Engineer: The target is an SMI1/KNR4 family protein from Fusobacterium, or possibly one domain of it, and the binder is a nanobody of 113 residues. These are the sequences I'm starting from.
Target: MVEGKKIIEIKKEIQSILKKKNELFILNNITVDIVTDTLLNYFIVFEKENYFAEIIVGKDEYAPYKFVYFDMIGGNDKIPEILYIWFDNEETTIQDIIENINKALDYFITY
Starting binder: DVQLVESGGGLVQPGGSLRLSCAASESFLSVGGMAWYRQGPGEQRELVAVIMTDGKALYADSVKGRFTISRDNAKNMVYLLMSNLRPEDTAVYYCNRNEDSPWGQGTQVTVSS

Predicted complex (target, then binder):
């Protein structure tokens, strides 16, 4: 429905972001693993040495996010850390999603 | 508003096992990273395990090989299986998404003979 069209658009925008950052992923030894890629669901895991991040796109009535979720965890020290969390809500525009996902990925890339 | 409820704690002898459970007042735990923390007497709360949506987990060195974090997304549950428990594992255990989210009451684990 209307939400499905938004999810497809958001997924397309995130795919575009990943394509633009691909050279940075390679230069920083970041592996990109697309775990789910269906019409309405997109799930990517990123790995860099001892750090991991994930992007989740899709509708889940019970999730804390509306369409998009990002987090980053790390374990270089003796204690793991949750280093970054961002997700959208009812007030978040698609442009806000693009800006925040770019910011989150840049944080992960440069961490 | 989501409330987190930890359970499964108790008194156990050294070398024993316990399984902690984390439930939410609504289906909150099925997607996104979740973590277990613990706070011993007079200590700061520390993260002991974290699990990503895909099941990838990281552990503090102090619990590696003894604790297993897991999730059952269909039941909206996160677990901490604790094995070979030691007196230094005595603490109140909490589950949470991050430190900025509201904390539950926790569940007490006491390892003593």
What does the site look like?

Analyst: It is a mostly greasy strand surface with polar edges. The target's strands offer Val35, Phe43, Val45, Phe52, Ile56, Ile73, Ile82 and Ile85, with Glu54 and Asp71 among them. Its loops add Asn50, Asp60, Tyr62, Tyr65, Lys78 and Pro80. The binder meets this mainly through CDR1 and CDR2, with a smaller share from CDR3. Residues are numbered sequentially along each chain, not by an antibody scheme. Everything here is computed: the poses are models, and the outcomes are binding predictions taken from a model's interface score, not measurements.

Engineer: What consequence does S27T with L58R, in CDR1 and CDR2, have for the binding of the binder to the target?

Analyst: Binding is predicted to become weaker, so the starting design remains the current lead. There, the binder's Ser27 rests on the target's Tyr62, and its Leu58 on the target's Phe52, Ile73 and Gly74. The mutant's modelled pose is too uncertain to show what Thr27 or Arg58 does instead. The contacts therefore don't explain the drop, and neither edit can be singled out.

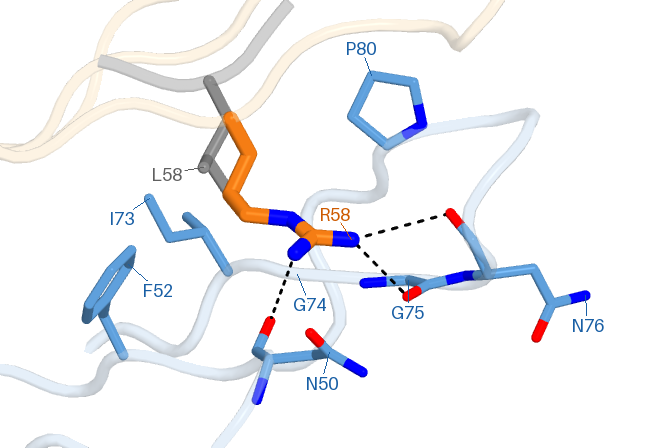
Close-up of L58R near the target's Asn50, Phe52, Ile73, Gly74 and Pro80, with the old side chain in gray, the new one in orange and the target's residues in blue. Here and below, any dashes link polar atoms that lie close in one sampled model; the text counts only contacts that most of the models share.

Engineer: I hope you don't mind my asking, but does T53S, in CDR2, reduce how well the binder holds onto the target?

Analyst: Yes, the predicted hold is reduced, and the current lead stays. The binder's Thr53 hydrogen-bonds to the target's Glu54 through both its backbone and its side chain, and packs against the target's Phe43 and Ile56. Serine keeps the hydroxyl but lacks threonine's methyl group. Weaker packing is a possible reason, but the mutant's pose is too unreliable to confirm it.

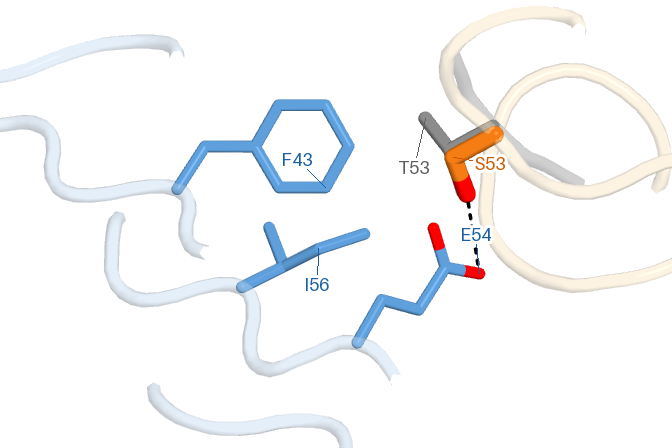
Close-up of T53S with the target's Phe43, Glu54 and Ile56.

Engineer: Assume G33P were introduced in CDR1. Is binding to the target predicted to drop?

Analyst: No, it's predicted to rise, and this mutant becomes the current lead. The binder's Gly33 makes backbone hydrogen bonds to the target's Tyr69 and Asp71. Pro33 instead packs against those two residues and Ile82. Nearby, the binder's Val31 gains Tyr69 and its Asp54 gains Val45, while Ser27 loses its packing on Tyr62 and Leu47 loses Ile82. The likely benefit is a nonpolar side chain where glycine has none.

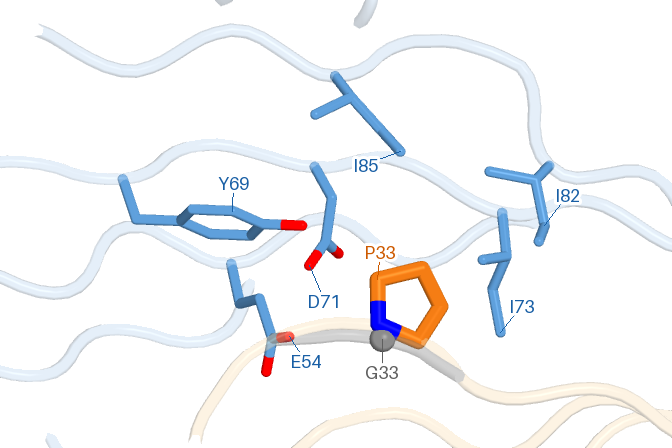
Close-up of G33P with the target's Tyr69, Asp71, Ile73, Ile82 and Ile85.

Engineer: Would ordering V31L with D54L, one edit in CDR1 and one in CDR2, give me a better binder than I have now?

Analyst: Yes, a much better binder, by prediction, and both edits are carried into the current lead. The binder's Asp54 lies on the target's Phe43 and Val45, with its negative charge close to that of the target's Glu54. Leu54 keeps the greasy contacts, also packs on Glu54, and gains a backbone hydrogen bond to it. At position 31, valine's contacts with Ala63, Tyr65 and Tyr69 give way to leucine's with Asp60. Relief from the like charges is a plausible cause, but the pair doesn't isolate it.

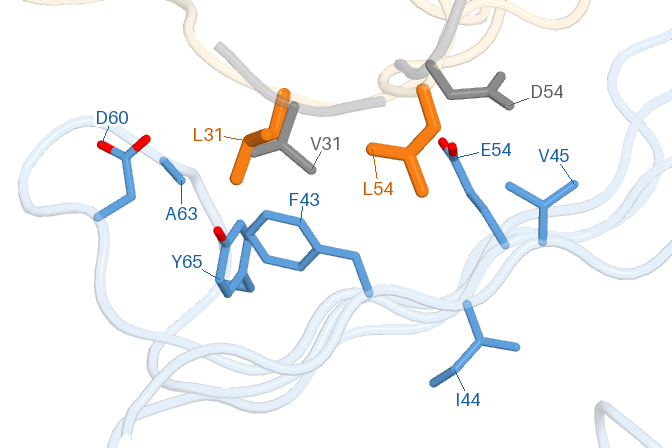
Close-up of D54L and V31L with the target's Phe43, Val45, Glu54, Asp60, Ala63 and Tyr65.

Engineer: How would S27R with Y59F, in CDR1 and CDR2, change the interaction with the target?

Analyst: It likely wouldn't change it, according to the prediction, and the current lead stays. The binder's Ser27 now only grazes the target's Tyr62, whereas Arg27 packs against it. Tyr59 has a marginal contact with the target's Pro80, and so does Phe59. Both positions contribute few contacts, which may be why the swaps matter little.

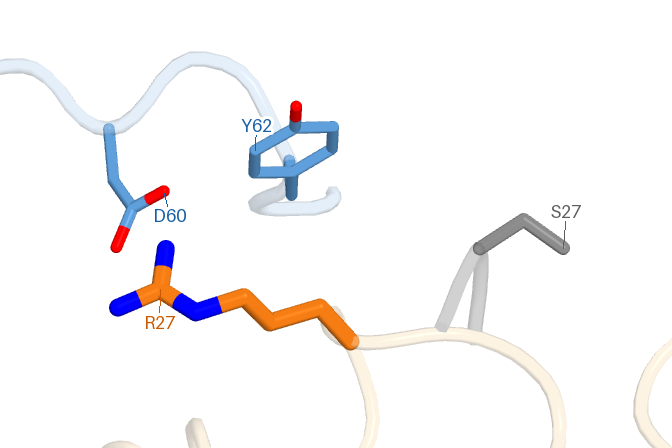
Close-up of S27R, the old binder laid onto the new pose, with the target's Asp60 and Tyr62.

Engineer: What consequence does T53A with L58I, both in CDR2, have for binding?

Analyst: None to speak of; predicted binding is about unchanged, and the current lead stays. Ala53 loses the side-chain hydrogen bond to the target's Glu54 and the packing on Ile56, but keeps the backbone hydrogen bond to Glu54. Ile58 retains all of leucine's partners: the target's Phe52, Ile73, Gly74 and Pro80. That fits two side chains of similar size and greasiness. Whether a small loss at 53 is offset at 58 can't be told.

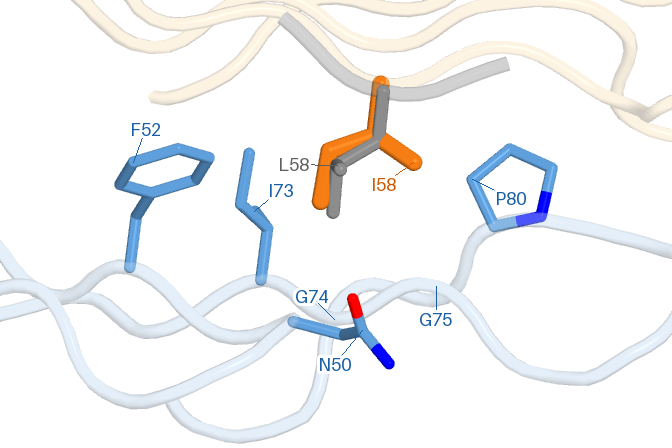
Close-up of L58I with the target's Asn50, Phe52, Ile73, Gly74 and Pro80.

Engineer: Does S30I, in CDR1, reduce how well the binder holds onto the target?

Analyst: No, the hold is predicted to be about the same, so the current lead stays. The binder's Ser30 has only slight contact with the target's Asp60 and Ala63, and Ile30 has no lasting contact at all. The neighboring Leu29 picks up packing on the target's Tyr62. With so little contact at position 30 either way, a small effect is unsurprising.

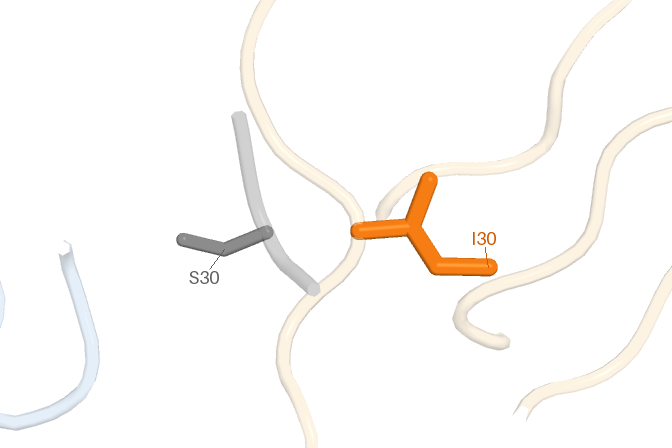
Close-up of S30I, the old binder laid onto the new pose, with no target residue close enough to be drawn.

Engineer: Assume L31V and L58K were introduced together. Is binding predicted to drop?

Analyst: No, it's predicted to rise, and both edits join the current lead. Val31 returns to the target's Ala63, Tyr65 and Tyr69 in place of leucine's contact with Asp60. The side chain of Lys58 hydrogen-bonds to the backbone of the target's Asn50 and still packs on Phe52, Ile73 and Gly74, though not Pro80. The binder's Asn98 loses Ile85. Lysine may help by pairing a long carbon chain with a polar end, but the two edits aren't separated.

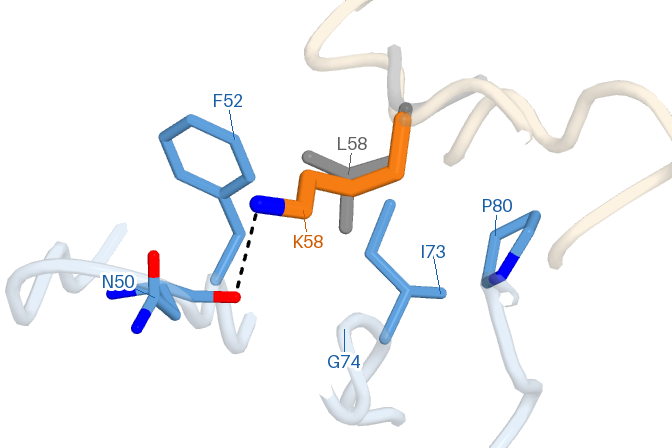
Close-up of L58K with the target's Asn50, Phe52, Ile73, Gly74 and Pro80.

Engineer: Would ordering M52Y with Y59F, both in CDR2, give me a better binder than I have now?

Analyst: No, a much worse binder is predicted, and the current lead stays. The binder's Met52 packs on the target's Phe52, Ala53, Glu54 and Ile73. The model gives no trustworthy placement for Tyr52 or Phe59. Y59F was also in a mutant that came out level, on an earlier lead, so suspicion leans toward position 52. There, a bulky ring may suit the space less well than methionine, though the pair doesn't prove it.

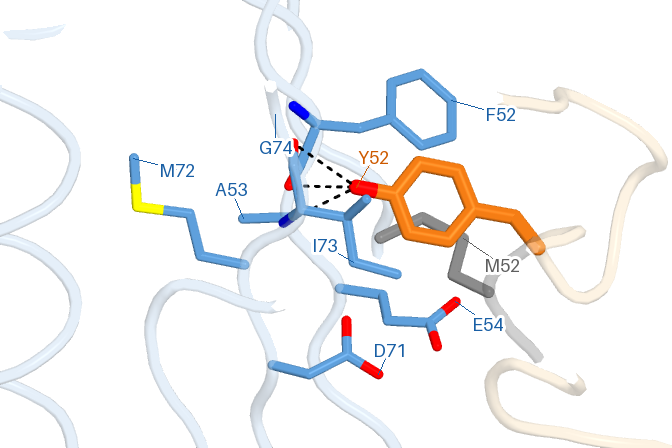
Close-up of M52Y with the target's Phe52, Ala53, Glu54, Asp71 and Ile73.

Engineer: How would M52N with T53S change the interaction?

Analyst: It would weaken it, by prediction, so the current lead stays. Asn52 still packs on the target's Glu54 and Ile73 but loses Phe52 and Ala53. Ser53 keeps all of threonine's listed contacts with Glu54 and Ile56. The binder's Lys58 gains packing on Asn50 and loses Ile73. A shorter, polar side chain probably suits this greasy patch less than methionine. Still, T53S was also predicted to be weaker alone on the starting design, so the blame may be shared.

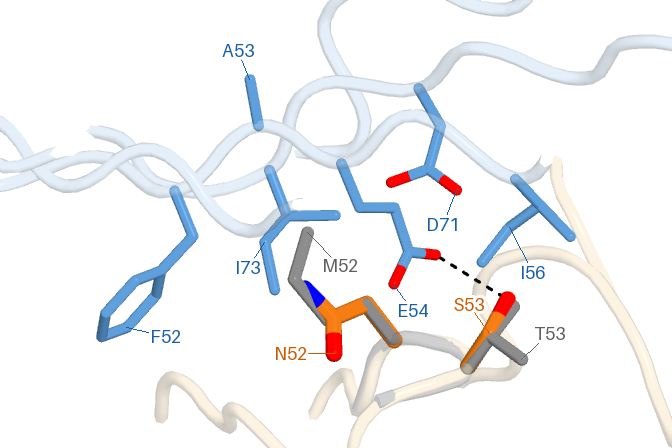
Close-up of M52N and T53S with the target's Phe52, Ala53, Glu54, Ile56 and Ile73.

Engineer: What consequence does P33F with K56D, in CDR1 and CDR2, have for binding?

Analyst: Binding is predicted to become much weaker, and the current lead stays. The binder's Pro33 packs on the target's Tyr69, Asp71, Ile82 and Ile85, while its Lys56 lies on Val45 and Phe52. No dependable pose shows where Phe33 and Asp56 go. The added bulk at 33 or the reversed charge at 56 could be responsible; the contacts can't say which.

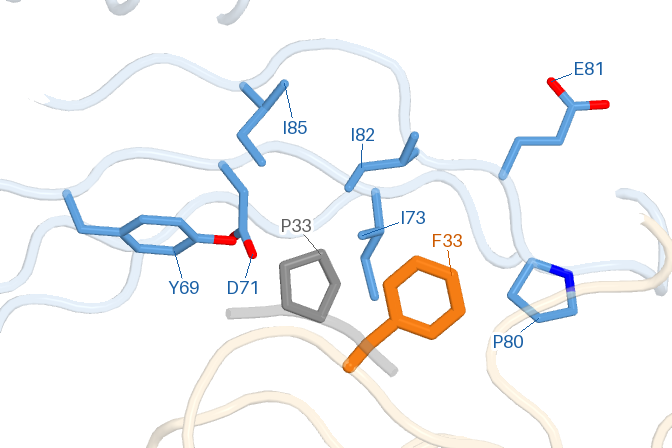
Close-up of P33F with the target's Tyr69, Asp71, Pro80, Ile82 and Ile85.

Engineer: Does S30I with R97F, in CDR1 and CDR3, reduce the hold on the target?

Analyst: No, the hold is predicted to be nearly unaffected, and the current lead stays. Ile30 again finds no stable partner. The binder's Arg97 packs on the target's Ile85, while Phe97 only skims Ile82. Leu29 gains packing on Asp60 and Tyr62, plus a backbone-to-backbone hydrogen bond with Tyr62. Against that, Lys58 loses Ile73 and Asn98 loses Ile82. These gains and losses may roughly cancel.

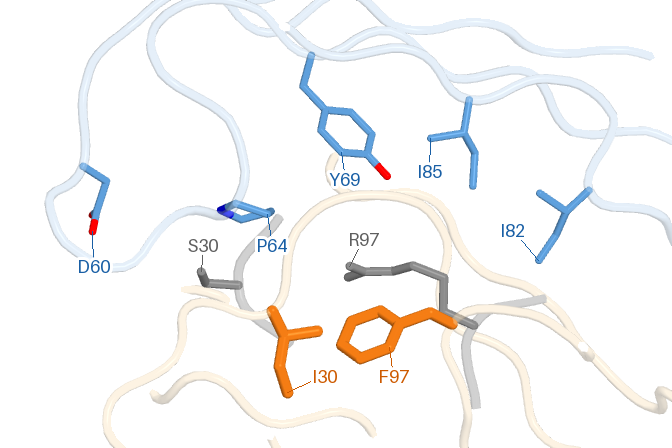
Close-up of R97F and S30I with the target's Asp60, Pro64, Tyr69, Ile82 and Ile85.

Engineer: Assume T53P and A57T were introduced, both in CDR2. Is binding predicted to drop?

Analyst: Yes, predicted to drop sharply, and the current lead stays. Pro53 packs on the target's Glu54, Ile56 and Tyr69 but makes neither of threonine's hydrogen bonds to Glu54. Thr57 touches Phe52 and Ile73 as lightly as Ala57 does. The binder's Pro33 also loses Tyr69 and Asp71, and Val31 trades Tyr69 for Pro64. Losing the backbone hydrogen bond is a likely factor, since the level mutant with Ala53 kept it.

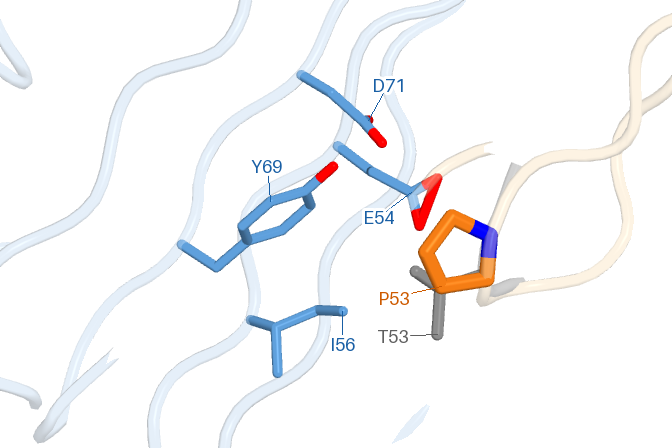
Close-up of T53P with the target's Glu54, Ile56, Tyr69 and Asp71.

Engineer: Would ordering L54F, in CDR2, give me a better binder?

Analyst: No, a worse binder is predicted, and the current lead stays. The binder's Leu54 packs on the target's Val35, Phe43, Val45, Glu54 and Ile56. Phe54 keeps Phe43, Val45, Ile56 and the backbone hydrogen bond to Glu54, but loses the packing on Val35 and Glu54. The binder's Lys56 gains a salt bridge with Glu47, which evidently doesn't compensate in the prediction. The larger ring probably fits this patch less well than leucine.

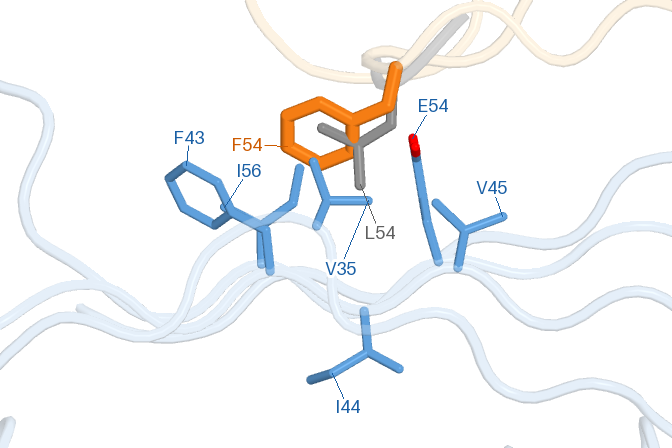
Close-up of L54F with the target's Val35, Phe43, Val45, Glu54 and Ile56.

Engineer: How would T53K with R97W, in CDR2 and CDR3, change the interaction?

Analyst: It would weaken it, by prediction, and the current lead stays. Lys53 keeps the backbone hydrogen bond to the target's Glu54 and the packing on Ile56. It gives up the side-chain hydrogen bond to Glu54 and gains a salt bridge with Asp60. Trp97 keeps Ile85 and adds Phe87. Elsewhere, the binder's Val31 loses Tyr65 and its Asn98 loses Ile82. The contacts don't clearly explain the result or separate the edits.

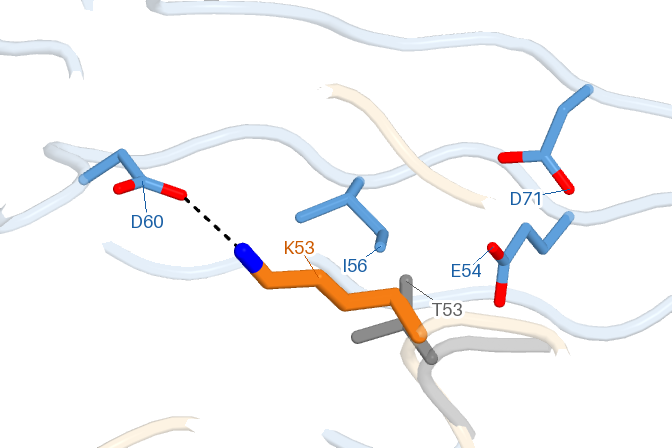
Close-up of T53K with the target's Glu54, Ile56, Asp60 and Asp71.

Engineer: What consequence does V31A with L54F have for binding?

Analyst: Binding is predicted to become weaker, and the current lead stays. Ala31 merely grazes the target's Ile56 and Tyr69, where valine packs on Ala63, Tyr65 and Tyr69. Phe54 keeps Phe43, Val45 and Ile56 but loses Val35 and every listed contact with Glu54. The binder's Asn98 swaps Ile82 for Ile85. Alanine's smaller size may cost packing, but L54F is predicted to weaken binding by itself, so V31A's share is unknown.

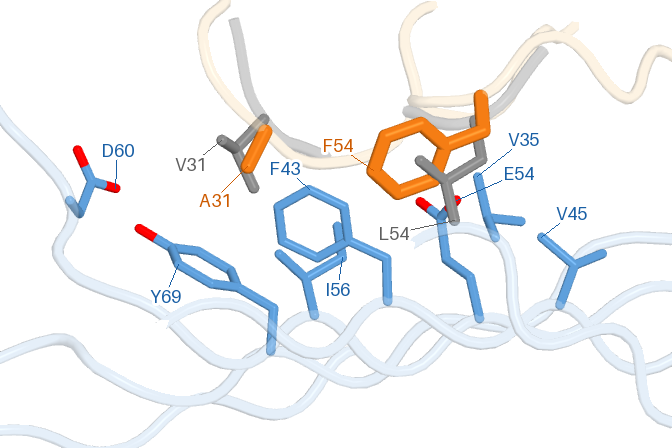
Close-up of L54F and V31A with the target's Val35, Phe43, Val45, Glu54, Ile56 and Tyr69.

Engineer: Does G32D with P33T, side by side in CDR1, reduce the hold on the target?

Analyst: Yes, the predicted hold is reduced, and the current lead stays. The binder's Gly32 has only faint contact with the target's Tyr69 and Asp71, while Asp32 forms a salt bridge with Lys66. Thr33 makes a backbone hydrogen bond to Tyr69 and another hydrogen bond to Asp71, but packs only on Ile82. Val31 loses Tyr65, Asn98 loses Ile82, and Met52 gains Met72. The new polar contacts may not repay the lost nonpolar packing.

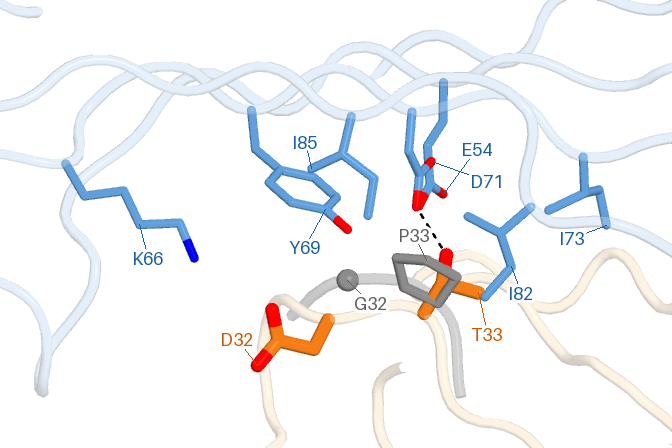
Close-up of P33T and G32D with the target's Lys66, Tyr69, Asp71, Ile82 and Ile85.

Engineer: So which design is best overall, and how does it differ from the start?

Analyst: It is the mutant that brought in L31V and L58K. Relative to the start it carries G33P, D54L and L58K, with valine back at position 31. Its binding is predicted to be far stronger than the starting design's, and its modelled interface is confident.
Final binder: DVQLVESGGGLVQPGGSLRLSCAASESFLSVGPMAWYRQGPGEQRELVAVIMTLGKAKYADSVKGRFTISRDNAKNMVYLLMSNLRPEDTAVYYCNRNEDSPWGQGTQVTVSS

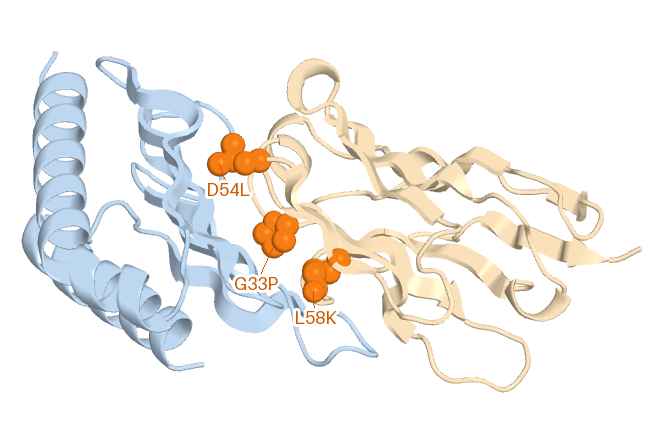
The whole final complex, with the target in pale blue, the binder in pale orange and the side chains that differ from the start as orange spheres.

Engineer: What does this target want from a binder?

Analyst: The predictions favor a mostly nonpolar CDR1 and CDR2 surface, with polar groups at its edges. At 54, they favor leucine: aspartate sits near the target's Glu54, and phenylalanine scores worse even alone. At 33, proline beats glycine in a single edit; phenylalanine and threonine appear only in losing pairs.

At 52, keep methionine, since tyrosine and asparagine both come in weaker pairs. At 53, threonine is the safest choice and the backbone hydrogen bond to Glu54 looks worth protecting. Alanine keeps it in a level pair; proline loses it in a much weaker one.

At 58, a long side chain that can both pack and reach Asn50's backbone looks useful. Lysine does this in an improving pair, isoleucine is about level with leucine in another, and arginine's weaker result is unexplained. At 31, valine is in the best design, leucine also appears in a strong one, and alanine is doubtful.

Positions 27, 30 and 59 look tolerant, though mostly from paired edits, so they offer little to gain. Avoid placing negative charge beside Glu54, swapping in bulky rings at 54, or trading greasy packing for a new salt bridge and assuming it pays. All of this is what the models favor; whether any of these designs truly binds remains unknown.